Student: The target is the energy transducer TonB from an unclassified Asticcacaulis.

Target sequence: MKTCLSIATVMIMVTTVASAQDVKSEPRFKAPEPAQMLRLYPKEARKAGLGADVIIGCAWSEKGRLTCRVLRETPEGQGFGEATVKGFEAHGRALDVNTASAPDQEKKFRYRWTTK

Starting minibinder sequence: QEVDMSDEEEDAFLEFIDEVLEEDFERVYDELVAENPELRDDYKLLFERTRAYLYRNYREEFEAWLRRRA

Folding the sequences together gives this model.
């Protein structure tokens, strides 16, 4: 309800400045495209028809570059975690990064590998 | 299936895609999905068809690339 415009908006009127006053510390994200990820499918798993579920956590830089780590991969030992991190670091991006964001923020992504 | 590569040739061709045809792979994949939207979740078939298209259309380049690495 608050008019974030705020306290002072009214100071004004600025107009519209309101959107600038919303506290959203998380930027928008661009995920890798399906073709970009598919090229990274672990070879032996792809040939065997094996899929996986992976959860990664990604921090972002002021320029939007992602740095990611594997939080969970099922199954383990088939290379899916590494493939997911590689794809998101190479092709994912944080957009419109707010430099006021806390440096310890991390976005979780769930990625499903499937041949079907 | 007209493309029947040995495992060794397939591995080399996938390396060639990664070094030389990355954007072409993505473009051809996207074109296949656009032309066949019902296949968009059949990743194995899409991968195989994209690879087969690239092999047919870039065979000379692939063979030249192989000669350079030998």
């Amino acid at each position: 309800m608050k008019t974030c415009l705020s306290i002072a908006t009214v100071m004004i009127m600025v107009t519209t400045v309101a959107s600038a006053q919303d506290v959203k510390s998380e930027p928008r994200f661009k995920a890798p495209e399906p073709a970009q990820m598919l090229r990274l499918y672990p070879k032996e798993a792809r040939k065997a028809g094996l899929g996986a579920d992976v959860i990664i956590g990604c921090a972002w830089s002021e320029k939007g570059r992602l740095t990611c780590r594997v939080l969970r991969e099922t199954p383990e030992g088939q290379g899916f975690g590494e493939a997911t991190v590689k794809g998101f670091e190479a092709h994912g991006r944080a957009l419109d990064v707010n430099t006021a964001s806390a440096p310890d923020q991390e976005k979780k992504f769930r990625y499903r590998w499937t041949t079907k | 299936q007209e493309v029947d590569m040995s495992d060794e040739e397939e591995d080399a061709f996938l390396e060639f895609i990664d070094e030389v045809l990355e954007e072409d792979f993505e473009r051809v994949y996207d074109e296949l999905v656009a032309e066949n939207p019902e296949l968009r979740d059949d990743y194995k078939l899409l991968f195989e068809r994209t690879r087969a298209y690239l092999y047919r259309n870039y065979r000379e380049e692939f063979e030249a690339w192989l000669r350079r690495r030998a």

Every structure and effect on binding here comes from prediction, not from laboratory measurement.

Suppose someone substitutes F to G at position 25, in the binder's first helix. Would that be an upgrade for binding?

Tutor: The starting design has no reliable placement on the target, so its contacts are unknown. The prediction is a downgrade, and the variant cannot be placed either. Glycine may destabilize the helix.

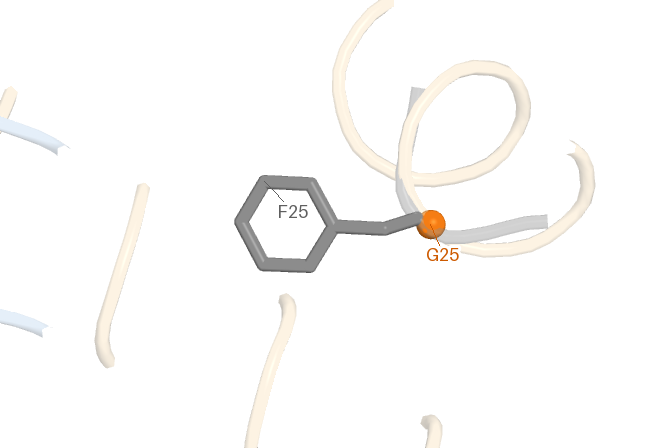
F to G at position 25, with the old binder overlaid on the new pose, old residue gray and new orange; target residues, otherwise blue, are too distant to appear. Dashes in these pictures mark polar contacts in a single prediction; the text follows the consensus of the predictions, so the two can differ.

Student: Would D to N at position 18 plus E to Q at position 26 compromise the binder's hold?

Tutor: Unlikely; the predicted hold stays about the same, and the starting design remains the parent. N18 hydrogen-bonds to target R39, while Q26 grazes target A35 and Q36.

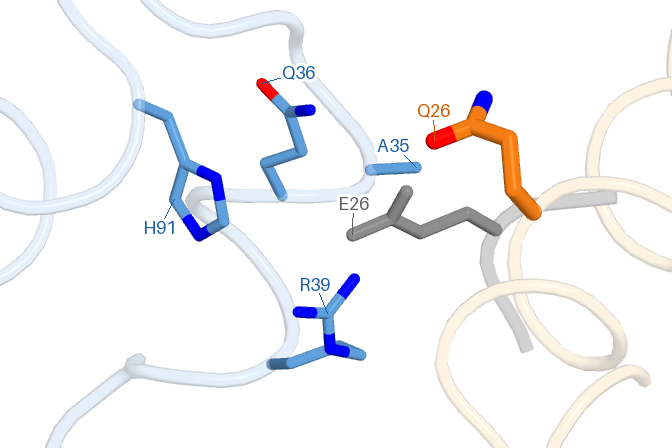
E to Q at position 26, with target A35, Q36, R39 and H91.

Student: Can a variant with E to V at position 26 and, in a loop, D to Q at position 42 out-bind the parent?

Tutor: No, it is predicted to fall short. With neither design reliably docked, contacts cannot explain why.

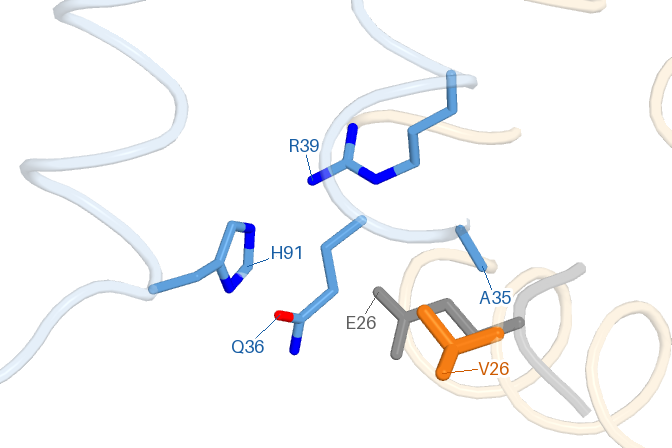
E to V at position 26, with target A35, Q36, R39 and H91.

Student: Does F to W at position 47, in the third helix, improve recognition of the target?

Tutor: No; predicted recognition is essentially unaffected. The larger ring rests against target L38 and R46, but the substitution is not kept.

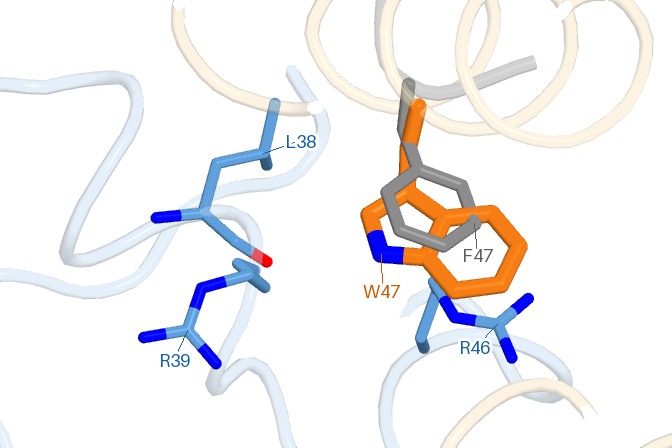
F to W at position 47, with target L38, R39 and R46.

Student: Suppose the substitution is E to A at position 38, in the second helix. Is that an upgrade?

Tutor: Yes, a large predicted upgrade, and this becomes the parent. Binder A38 makes no lasting target contact, so the benefit looks indirect. Alanine may steady the helix or remove an unfavorable charge.

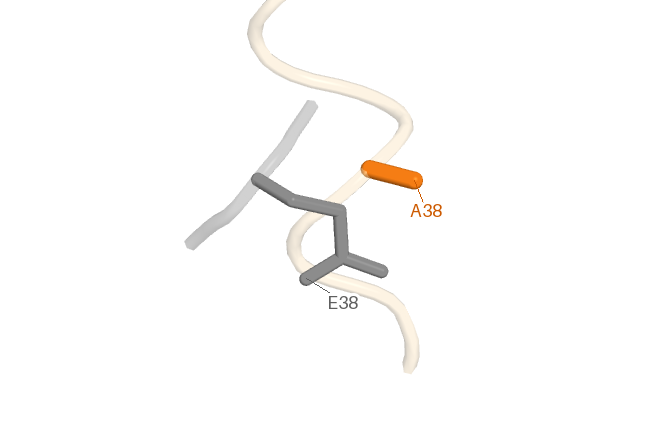
E to A at position 38, with no target residue close enough to show.

Student: In this parent, D18 forms a salt bridge with target R39, and L46 lies against target L38. Would D to W at position 18 plus L to V at position 46 compromise the hold?

Tutor: Yes, severely in the model, which no longer finds a dependable pose. Losing the charge pair or shortening the hydrophobic side chain could each be responsible.

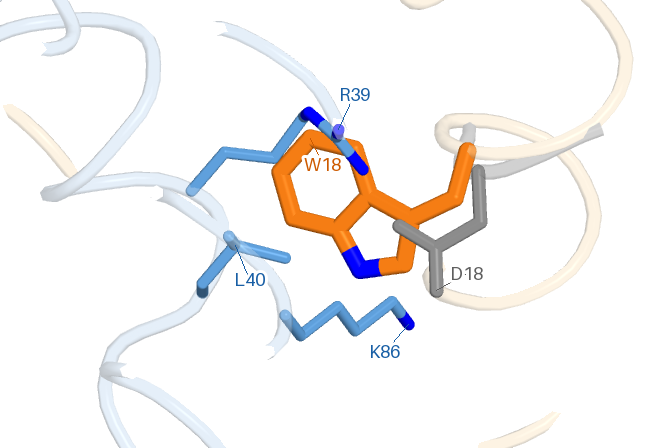
D to W at position 18, overlaid on the parent's pose, with target R39, L40 and K86.

Student: Binder E10 forms salt bridges with target R46 and K47, as D11 does with target K43. Can E to I at position 10 with D to M at position 11 beat the parent?

Tutor: No, predicted binding falls far short, and the placement becomes uncertain. Nonpolar side chains probably suit this positively charged patch poorly, though their separate effects are unknown.

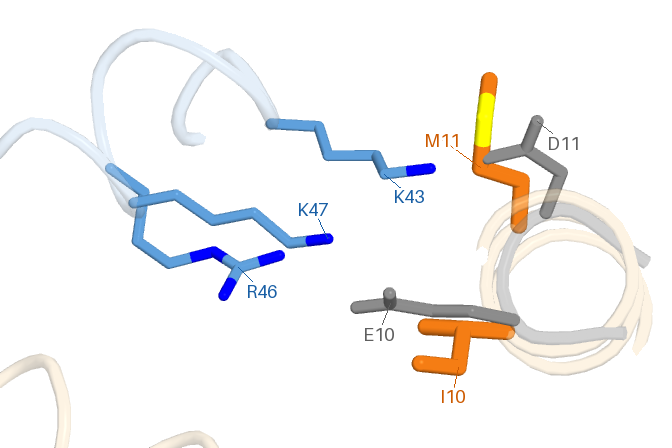
E to I at position 10 and D to M at position 11, overlaid on the parent's pose, with target K43, R46 and K47.

Student: Binder D7 pairs with target K47, while Y58 has no stable target contact. Do D to N at position 7 and Y to F at position 58 improve recognition?

Tutor: Yes, predicted recognition improves, and both carry forward. N7 hydrogen-bonds to target K43, F58 stays off the interface, and binder I17 and F47 now meet target R39. That added packing may help, but neither substitution can take sole credit.

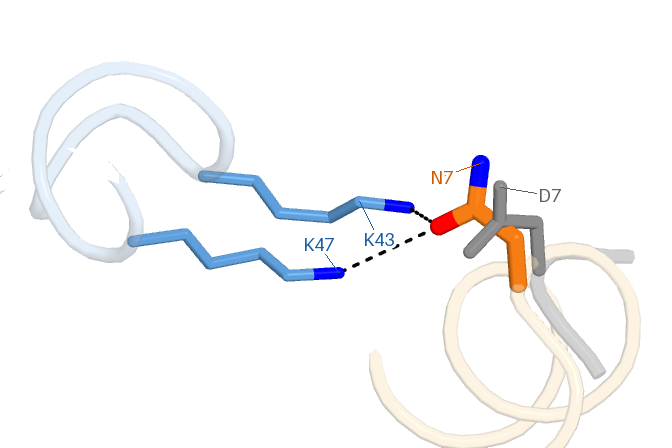
D to N at position 7, with target K43 and K47.

Student: Binder E23 has no consistent partner, and L46 touches target L38. Suppose we take E to D at position 23 and L to T at position 46. An upgrade?

Tutor: No, a large predicted downgrade, with no trustworthy pose. Threonine is smaller, more polar and less helix-friendly than leucine, a plausible cause that this pair cannot isolate.

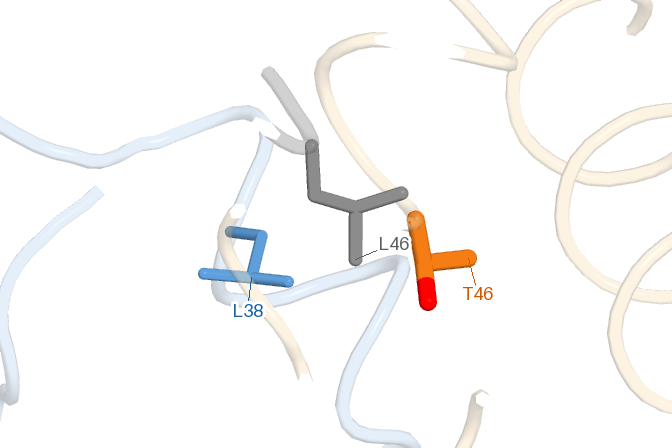
L to T at position 46, with target L38.

Student: Binder N7 hydrogen-bonds to target K43, and Y43 sits against target L38, Y41, T114 and T115. Would N to D at position 7 plus Y to G at position 43 compromise the hold?

Tutor: Unlikely; the hold is predicted to tighten, making this the parent. D7 regains its salt bridge to target K47, G43 makes a backbone-to-backbone hydrogen bond with target T115, and binder K44 meets target K47. Removing the ring may let the backbones approach, although the restored charge could also contribute.

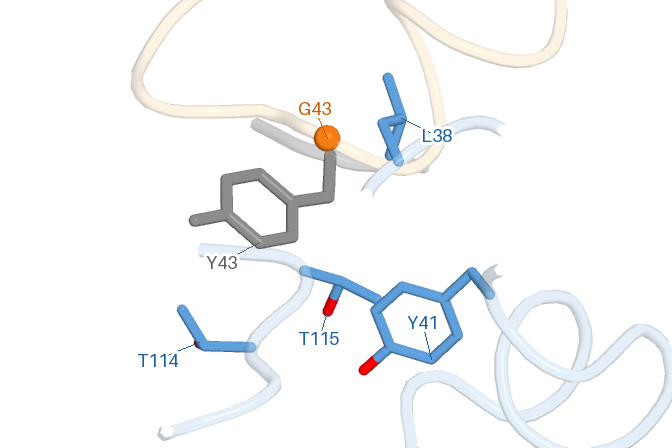
Y to G at position 43, with target L38, Y41, T114 and T115.

Student: Binder L46 still contacts target L38. Can a variant with only L to T at position 46 out-bind this parent?

Tutor: No, it falls far short in the prediction and loses its defined placement. This substitution is damaging by itself, probably because target L38 needs a substantial hydrophobic partner.

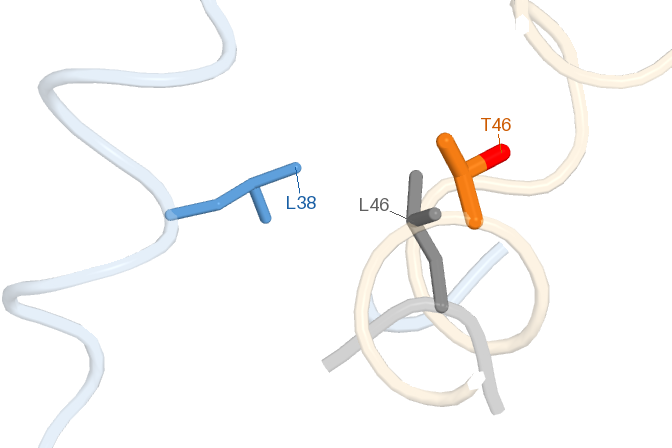
L to T at position 46, beside target L38.

Student: Binder R49 has no persistent target contact. Does R to L at position 49 confer better recognition?

Tutor: No, predicted recognition worsens. L49 also lacks a partner, yet the interface shifts. Binder F25, R40 and D41 gain contacts with target L38, T114 and K116, respectively, while binder L14, E22 and G43 lose theirs with target K43, H91 and T115. The exchange appears unfavorable, though its cause is unclear.

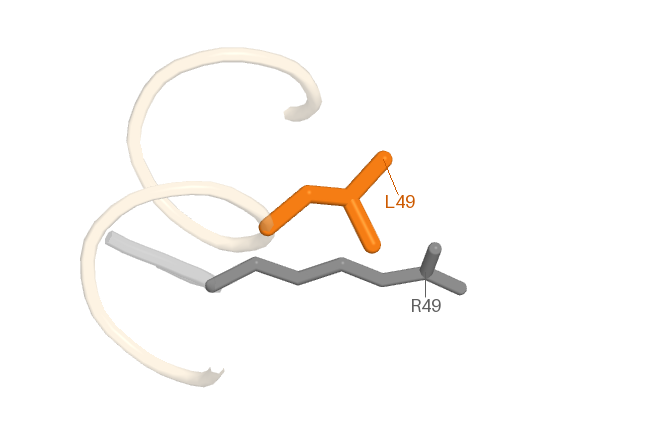
R to L at position 49, with no target residue close enough to show.

Student: Binder E26 touches target A35 and hydrogen-bonds to target Q36; N57 has no steady partner. Suppose someone makes E to D at position 26 and N to K at position 57. Would that upgrade binding?

Tutor: No, a large downgrade is expected. D26 keeps A35 but trades Q36 for a salt bridge with target R39. Binder F25 gains target L38, while binder L14, I17 and E22 lose target K43, R39 and H91, respectively. The shorter acid may draw R39 out of place, but K57 could matter too.

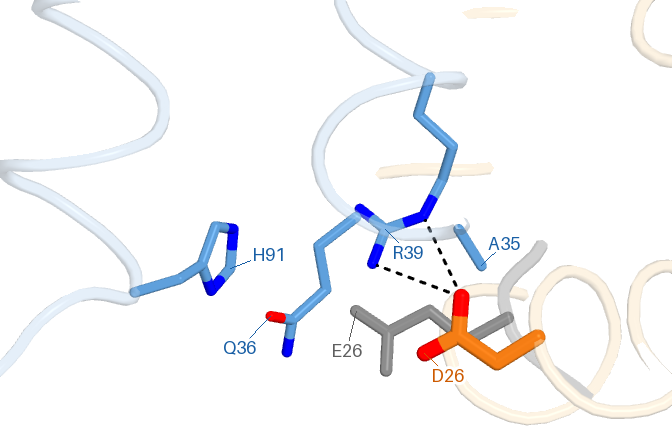
E to D at position 26, with target A35, Q36, R39 and H91.

Student: Binder E22 forms a salt bridge with target R39 and a hydrogen bond with H91, and binder E26 meets target A35 and Q36. Would E to A at position 22 plus E to D at position 26 compromise the hold?

Tutor: Yes, the modelled hold weakens. A22 only brushes target R39, D26 touches A35 and pairs with R39, and binder I17 and F47 lose that arginine. The new charge pair apparently cannot replace the original network.

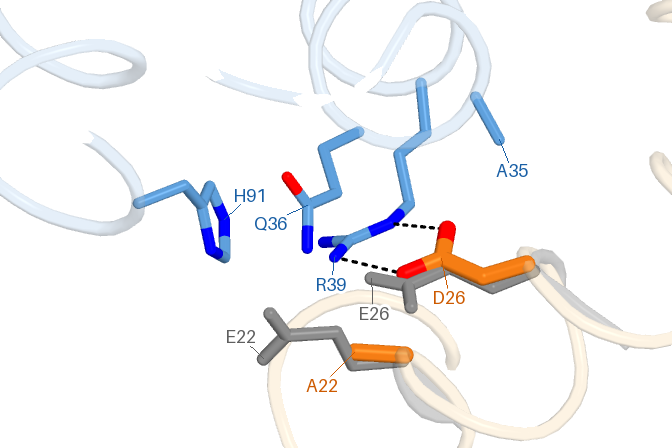
E to A at position 22 and E to D at position 26, with target A35, Q36, R39 and H91.

Student: In the current parent, F25 leans on target R39. Can F to G at position 25 give a stronger binder here?

Tutor: No, it is predicted to fall far short, with no reliable docking. Glycine removes the aromatic surface and probably loosens the helix, consistent with its earlier result.

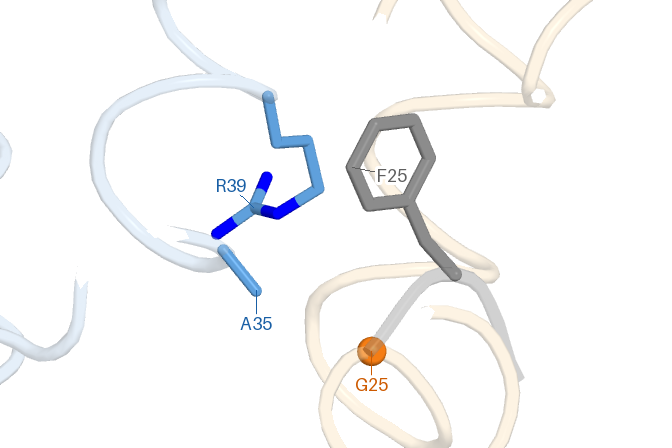
F to G at position 25, overlaid on the parent's pose, with target A35 and R39.

Student: Binder L14 rests on target K43, and E26 on target A35 and Q36. Do L to M at position 14 and E to D at position 26 improve recognition?

Tutor: No, predicted recognition worsens greatly. M14 scarcely reaches target R39, while D26 again contacts target A35 and pairs with R39. Binder I17, E22 and K44 lose contacts with target R39, H91 and K47, respectively. D26 is a recurring suspect, though it never appears alone.

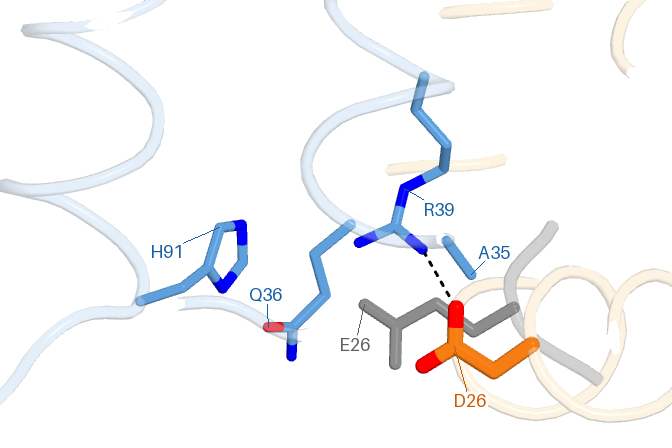
E to D at position 26, beside target A35, Q36, R39 and H91.

Student: Which design is best overall?

Tutor: The one carrying E to A at position 38, Y to G at position 43 and Y to F at position 58. It is predicted to bind far better than the start, with a confidently modelled interface.

Its sequence: QEVDMSDEEEDAFLEFIDEVLEEDFERVYDELVAENPALRDDGKLLFERTRAYLYRNFREEFEAWLRRRA

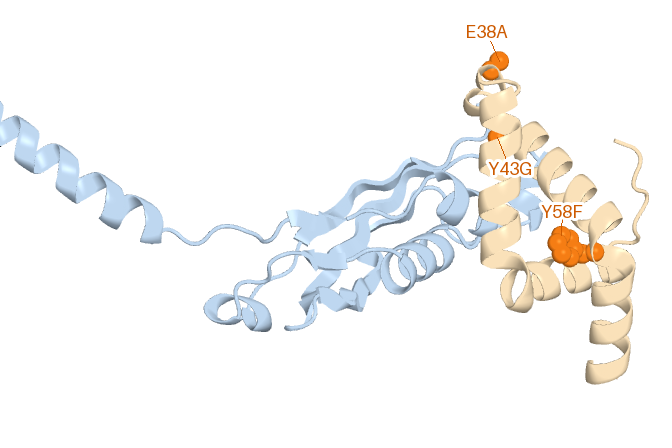
The final complex, with the target pale blue, the binder pale orange and side chains that differ from the start as orange spheres.

Student: What does this target want from a binder?

Tutor: The predictions favor an acidic first helix: binder D7, E10 and D11 facing target K43, R46 and K47, and binder D18 and E22 pairing with target R39. They also favor hydrophobic support, with binder L14 against target K43, binder I17, F25 and F47 around target R39, and binder Y29, L46 and F47 on target L38. On the binder, glycine at 43 appears to allow backbone bonding to target T115, glutamate at 26 reaches target Q36, and alanine at 38 helps from outside the interface.

The predictions disfavor glycine at binder position 25, threonine at 46 and leucine at 49. Aspartate at 26 and nonpolar replacements for the acids at 10, 11 and 18 also look worth avoiding, though that evidence comes only from paired substitutions.